User: My target is a tautomerase family protein from a Chloroflexota bacterium, and my binder is a nanobody.

Target: MINYTCIVQEGVVPNDLRAKLAANIKRISASVLDIDADSIPLEYSEIRNGFGFRGGEVSTTSMIRGQLTEPIDQETREDFMKQLLDMWRAETGCSVDELIVSVRDPQ

Starting design: EVQLVESGGGLVQPGGSLRLSCVGSGRSSNSYDVGWYRQAPGQEPEFLARISLLDGTTYADSVKGRFTISRDLAKSTVYLQMDYLKPEDTAVYYCNAYNPFKGRTAWGQGTQVTVSS

Predicted complex (target, then binder):
């Protein structure tokens, strides 16, 4: 099982796109983990304009942060993260420098 | 596991149209790449079309422009719209689900399409 917090910057990811991005994250996750996509919790955390920096400037960077309940092997994790990255970029048009993807094992 | 059931085959005149349905059921039924294939008697199986997990589509050259693959997530169904049918399109049509992360493949039972004047 996995749950997500997706960090987005105000004004960078259109609100009408966010439902599609969430659905796609869940479908990729369901395929990788062999679980029900509808069972995957996902929430957005929006940073207000001007309330976050990257590299000393107002950030345009989003983050997909996934937390697993059971570990996966590193080769699967890297392919999984690349699929999430490629999907998000295809939908949003963002650069590779505007997205961070993390899929973490349990603590 | 996913289970697939095809339907919508039948007899049609040349120039006619059919829409095939591939209904998925079971765990993660909407979380696979889905492809359509056909096999005529005495022939090797032929790839026709595929819709990826994220709705990217690929077509074989032999059917491009005549066949259209689509997905309805609410119904867990993948469609193959076949237009301008020819006698050469006569075959058993199969849908296939593929999960690249698990290496698992599932096939439907097939549906007969016959194009006859």
């Amino acid at each position: 099982m996995i749950n997500y917090t997706c960090i987005v910057q105000e004004g960078v990811v259109p609100n009408d796109l966010r439902a599609k991005l969430a659905a796609n994250i869940k479908r990729i996750s369901a395929s990788v983990l062999d679980i029900d996509a509808d069972s995957i919790p996902l929430e957005y955390s929006e940073i207000r304009n001007g309330f976050g920096f990257r590299g000393g400037e107002v950030s345009t960077t989003s983050m997909i942060r996934g937390q697993l309940t059971e570990p996966i092997d590193q080769e699967t994790r890297e392919d999984f993260m690349k699929q999430l990255l490629d999907m998000w970029r295809a939908e949003t048009g963002c650069s590779v420098d505007e997205l961070i993807v993390s899929v973490r094992d349990p603590q | 596991e996913v289970q697939l059931v095809e339907s919508g085959g039948g007899l049609v005149q040349p120039g006619g149209s059919l829409r095939l349905s591939c209904v998925g059921s079971g765990r993660s039924s909407n979380s696979y790449d889905v492809g359509w294939y056909r096999q005529a008697p005495g022939q090797e199986p032929e790839f026709l079309a595929r819709i990826s997990l994220l709705d990217g589509t690929t077509y074989a050259d032999s059917v491009k422009g005549r066949f259209t693959i689509s997905r309805d997530l609410a119904k867990s169904t993948v469609y193959l719209q076949m237009d301008y049918l020819k006698p050469e399109d006569t075959a058993v049509y199969y849908c296939n689900a593929y999960n690249p992360f698990k290496g698992r493949t599932a096939w439907g039972q097939g549906t007969q399409v016959t194009v006859s004047s």

How does the nanobody sit?

Expert: It lies against target helices and the D34–D36 loop. In CDR1, binder R27, S28 and S31 meet target A30, S31 and I35. CDR2's L53 and L54 cover target N24, R27, I28 and M87. In CDR3, F101 rests against target S31, V32 and Q83, while R104 pairs with target D34.

All structures and binding effects here come from prediction rather than measurement. Numbering is sequential along each chain, not by an antibody scheme.

User: What does R27V/L53D/F101Q do? Binder R27 touches target I35, L53 meets target R27 and I28, and F101 lies by target V32.

Expert: The variant scores below the starting design, which remains the parent sequence. No reliable pose emerges. Making two hydrophobic contacts polar may cost packing, but no substitution is isolated.

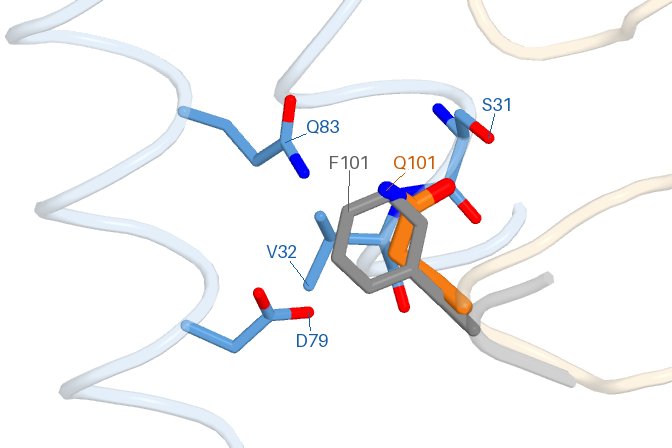
F101Q overlaid on the earlier pose, with the old side chain gray, the new one orange, and target S31, V32, D79 and Q83 blue. The close-ups each come from a single predicted structure, whose polar contacts are dashed; a bond that most other predictions lack is treated as absent in the text.

User: And S28F/S31T/D55P? Binder S28 hydrogen-bonds to target I35's backbone, binder S31 meets target A30 and S31, and D55 grazes target R27.

Expert: Predicted affinity falls. The binder cannot be placed with confidence, though phenylalanine would lack serine's hydrogen-bonding hydroxyl.

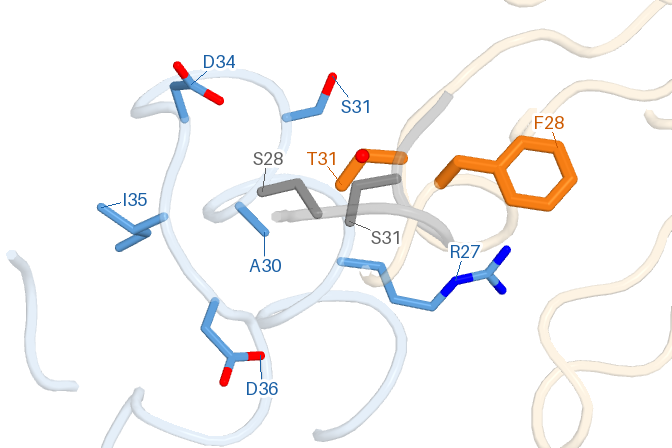
S31T and S28F overlaid on the earlier pose, near target A30, S31 and I35.

User: What about R27V/N30Y/L53Q? Binder R27 touches target I35, while N30 brushes target R27 and L53 lies against it.

Expert: This is expected to hurt. The pose is uncertain, so contacts cannot explain why.

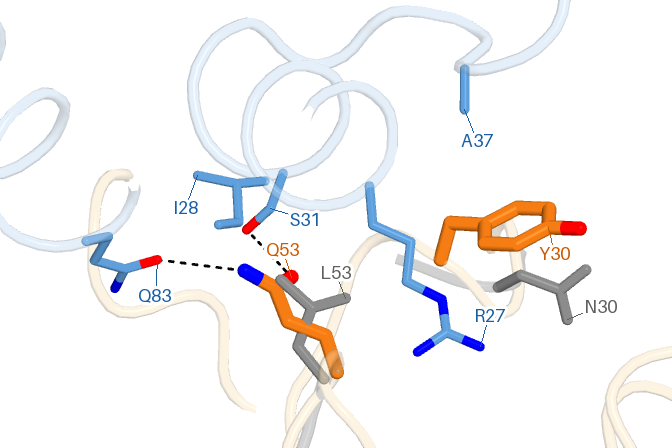
L53Q and N30Y with target R27, I28 and S31.

User: How does S28N/S31N fare? These serines contact target I35, A30 and S31.

Expert: The modelled interface improves, and this becomes the parent sequence. N28 hydrogen-bonds to target D34's backbone, and N31 to those of target A30 and I35. The longer amides probably reach exposed backbone better than serine does, though their contributions are not separated.

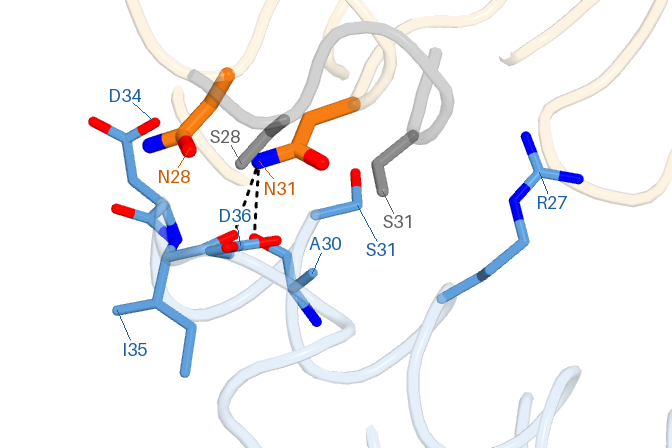
S31N and S28N with target A30, D34 and I35.

User: What of L53V/L54I/P100K? L53 now meets target R27 and S31, L54 covers target N24, I28 and M87, and P100 has no steady partner.

Expert: Predicted affinity rises, and all three carry forward. V53 still touches target S31, I54 keeps leucine's partners, and K100 forms a salt bridge with target D79. Binder R27 also gains a hydrogen bond to target D34's backbone. Added charge pairing with retained hydrophobic packing may explain the gain.

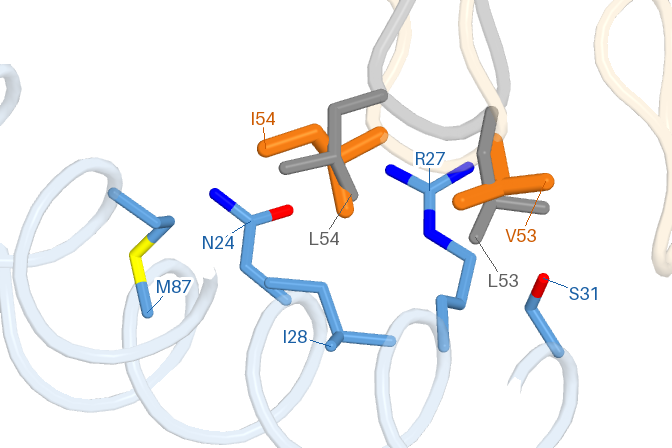
L54I and L53V with target N24, I28, S31 and M87.

User: And F101G alone? The ring contacts target V32, T76, D79 and Q83.

Expert: It is predicted to impair binding. Glycine only skims target S31 and V32, and binder R27 loses its hold on target D34. The ring probably fills space between the helices and steadies neighbouring contacts.

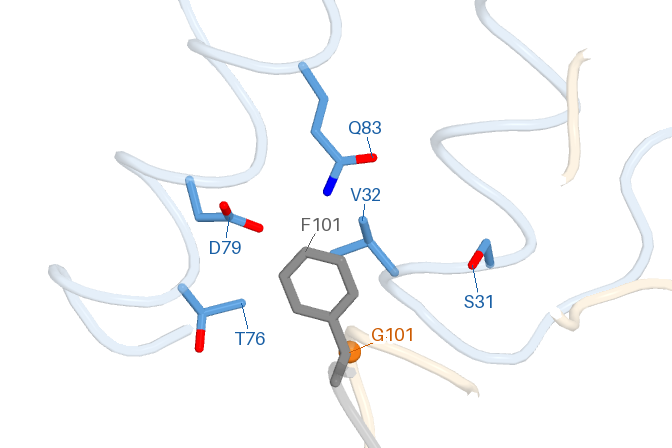
F101G with target V32, T76, D79 and Q83.

User: What happens with R27Y/N31G? Binder R27 pairs with target D34, and N31 bonds to the backbone of target A30 and I35.

Expert: The variant scores far below the parent sequence and has no dependable pose. Removing two polar anchors together is a plausible cause.

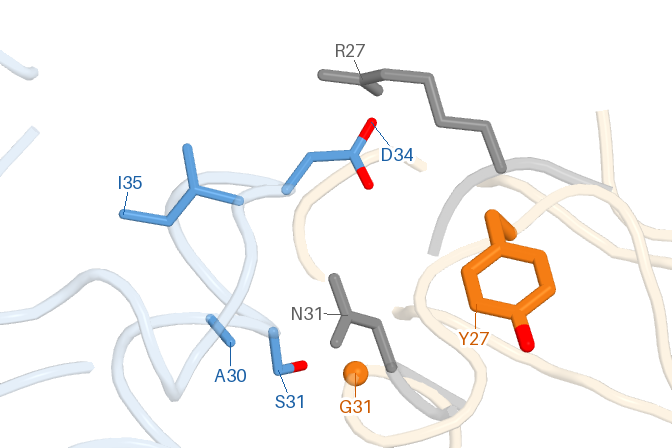
N31G and R27Y with target A30, D34 and I35.

User: And N28T/D55F? N28 hydrogen-bonds to target D34, and D55 now forms a salt bridge with target R27.

Expert: The modelled interface deteriorates sharply. T28 hardly reaches target D34, F55 lies against target Q83, and binder R27 switches from target D34 to D36. The new contacts apparently cannot replace the lost polar ones.

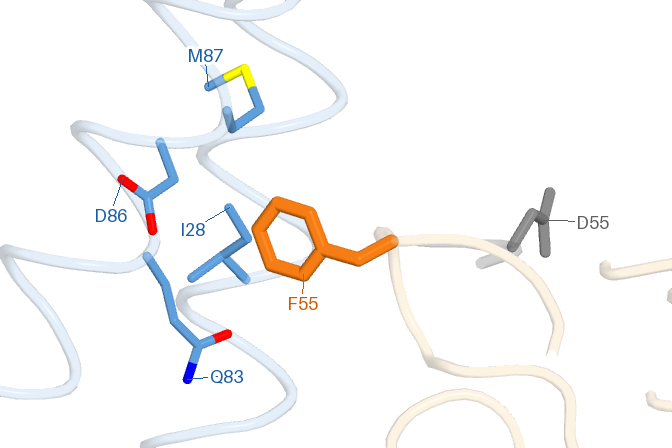
D55F near target I28, Q83 and M87, with the old binder overlaid on the new pose.

User: How about N28Q/D55I/F101W? N28 holds target D34, D55 pairs with target R27, and F101 meets target V32, T76, D79 and Q83.

Expert: Predicted affinity falls steeply. W101 hydrogen-bonds to target D79, but Q28 has no stable partner, I55 only grazes target K20 and E91, and binder R27 again leaves target D34. The losses echo the previous variant, so tryptophan need not be responsible.

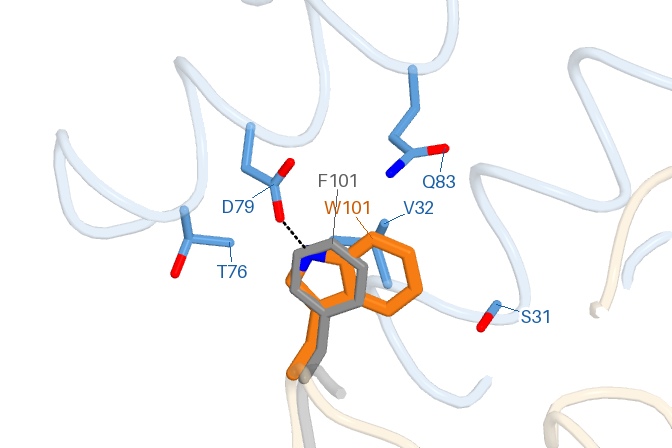
F101W with target V32, D79 and Q83.

User: What does G56S/F101Y do? G56 has no steady contact, and F101 sits against target V32, T76, D79 and Q83.

Expert: It scores above the parent sequence and replaces it. Y101 keeps most of the packing and hydrogen-bonds to target D79 and Q83. Tyrosine seems to suit this partly polar surface, although S56, still without a partner, could contribute indirectly.

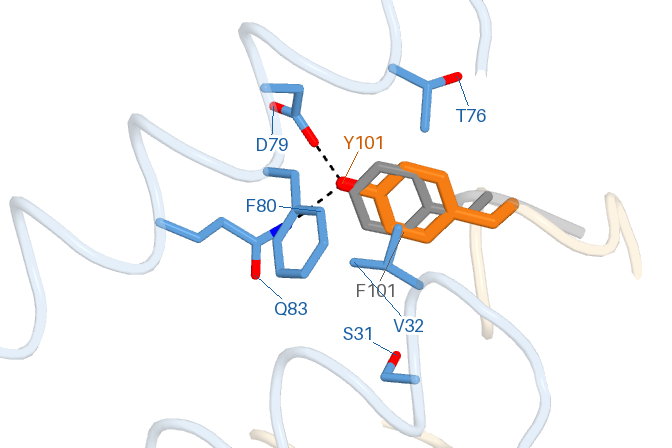
F101Y with target V32, T76, D79 and Q83.

User: And Y101W, replacing the tyrosine that bonds to target D79 and Q83?

Expert: This is predicted to improve binding, and it is kept. W101 gives up those hydrogen bonds but spreads across target S31, V32, T76, D79, F80 and Q83. Binder R104 takes over K102's salt bridge to target D34. Broader packing appears to outweigh the hydroxyl's bonds.

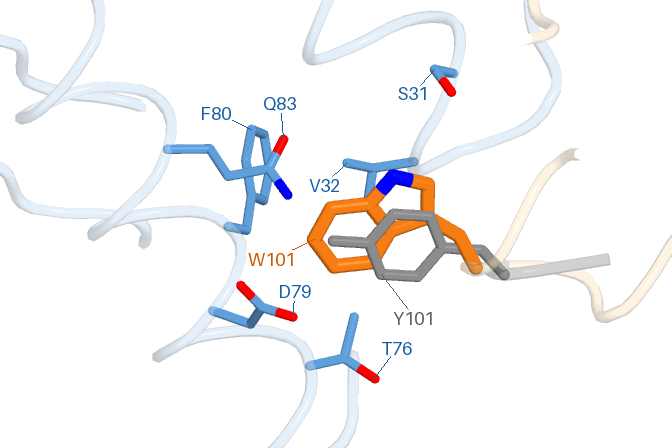
Y101W with target S31, V32, T76, D79, F80 and Q83.

User: What about R27G/N99T? Binder R27 grips target D34, and N99 hydrogen-bonds to target S31.

Expert: The pair is expected to hurt badly. G27 makes no lasting contact, T99 just brushes target S31, and W101 loses target F80. Both replacements probably lack the reach for the old bonds.

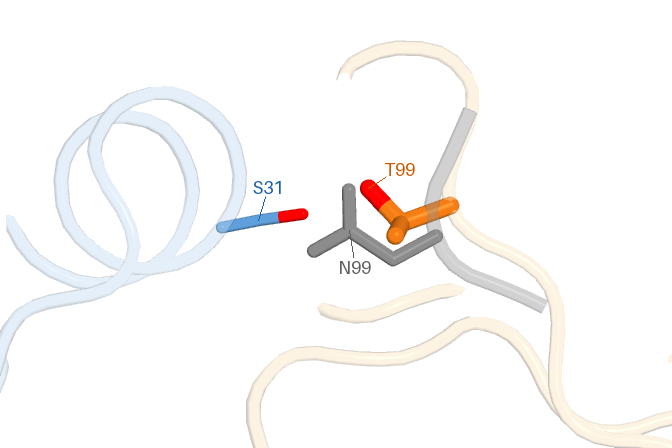
N99T with target S31.

User: And N31Y/V53L/R104H? N31 bonds to target A30 and I35, V53 meets target R27 and S31, and R104 pairs with target D34.

Expert: This scores far below the parent sequence, with no trustworthy placement. Tyrosine may crowd the target loop, and mostly neutral histidine would pair less well with aspartate.

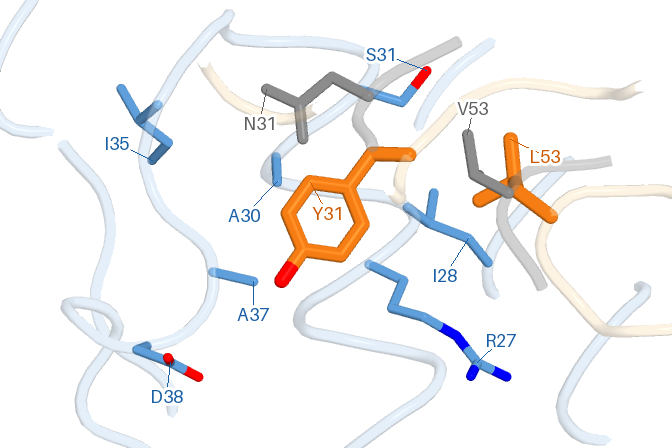
N31Y and V53L with target R27, A30, S31 and I35.

User: What does N31K do alone, given asparagine's bonds to the backbone of target A30 and I35?

Expert: Predicted affinity falls a long way. K31 gains a salt bridge with target D34 but loses those bonds, and N28 lets go of target D34's backbone. A fitted amide seems to matter more here than complementary charge.

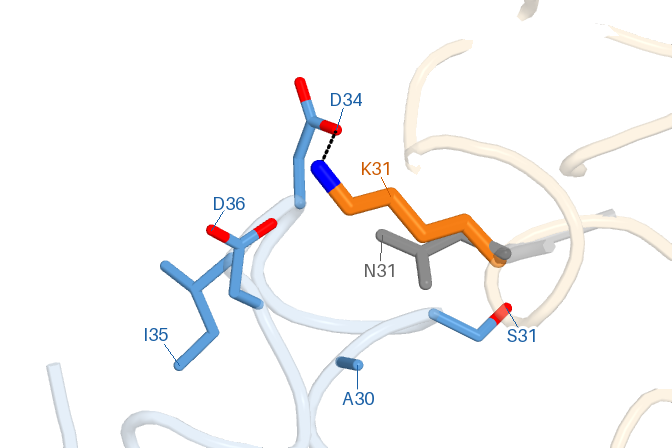
N31K with target A30, D34 and I35.

User: How does K100P/K102R fare? K100 pairs with target D79, and K102 lies against target L33 and D34.

Expert: The modelled interface deteriorates. R102 hydrogen-bonds to target L33's backbone, but P100 has no steady partner and N99 loses a bond to target S31. The missing salt bridge is a likely contributor.

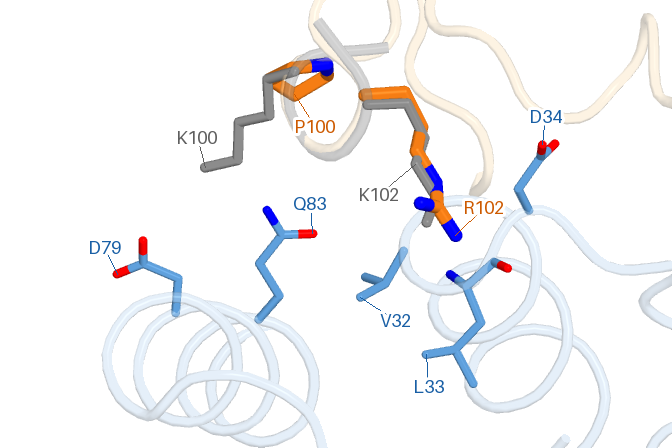
K102R and K100P with target L33, D34 and D79.

User: And N31S/D55F/W101Y? N31 bonds to target A30 and I35, D55 pairs with target R27, and W101 covers the patch around target V32 and F80.

Expert: It is predicted to impair binding severely. Binder S31 bonds to target R27's backbone instead, F55 scarcely meets that arginine, and Y101 trades some packing for hydrogen bonds. N28 also shifts off target D34. Several losses probably add up.

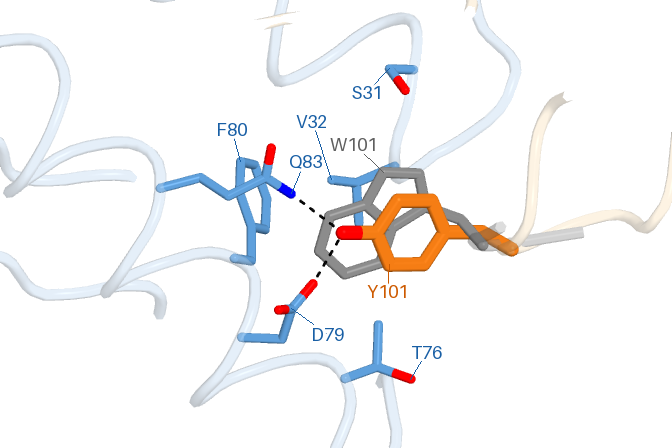
W101Y with target V32, D79, F80 and Q83.

User: What about R27K/N28L/N31E? Binder R27 and N28 hold target D34, and N31 bonds to target A30 and I35.

Expert: The variant scores far below the parent sequence, and its pose is unresolved. Leucine's side chain cannot hydrogen-bond, and the acidic target loop may repel glutamate.

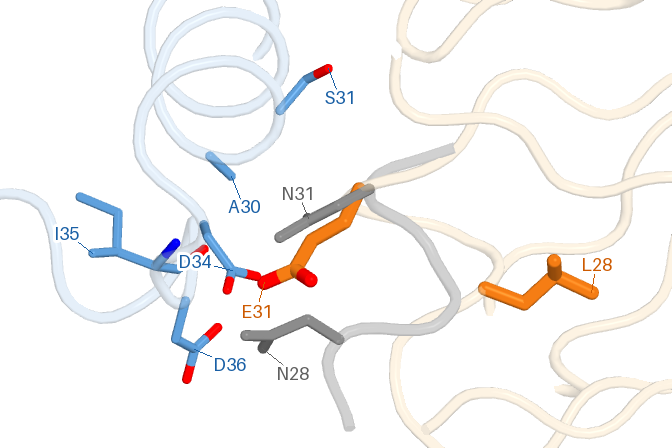
N31E and N28L with target A30, D34, I35 and D36.

User: Which design comes out best?

Expert: The one carrying S28N/S31N/L53V/L54I/G56S/P100K/F101W. It scores far above the starting design, and its interface is predicted with confidence.

Final design: EVQLVESGGGLVQPGGSLRLSCVGSGRNSNNYDVGWYRQAPGQEPEFLARISVIDSTTYADSVKGRFTISRDLAKSTVYLQMDYLKPEDTAVYYCNAYNKWKGRTAWGQGTQVTVSS

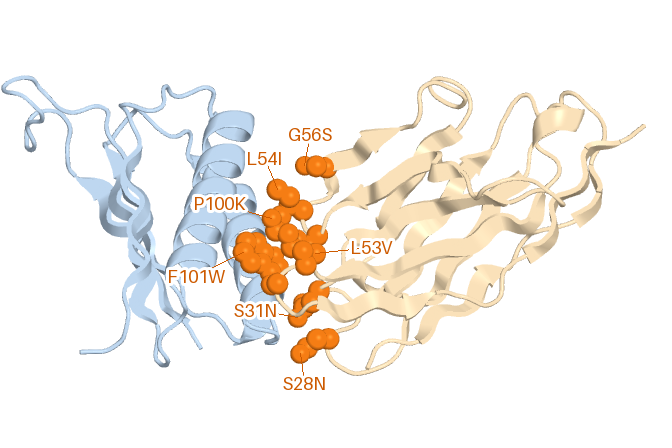
The final complex, with the target pale blue, the binder pale orange, and side chains that differ from the start as orange spheres.

User: What does this target want from a binder?

Expert: The predictions favor a polar grip on the target's acidic loop and broad packing against its helices. Single substitutions give the clearest evidence: asparagine at binder position 31 to bond to the target backbone, and a large aromatic at 101, with tryptophan the best tried.

Combined substitutions suggest the rest. They favor binder R27 and N28 at target D34, N99 at target S31, and the salt bridges from D55 to target R27, K100 to target D79 and R104 to target D34. Branched hydrophobic side chains appear to suit binder positions 53 and 54.

The predictions argue against removing the ring at 101 or putting lysine at 31. Less directly, they disfavor hydrophobic residues at 55, polar ones at 53, and substitutions that break CDR1's hydrogen bonds to the target loop.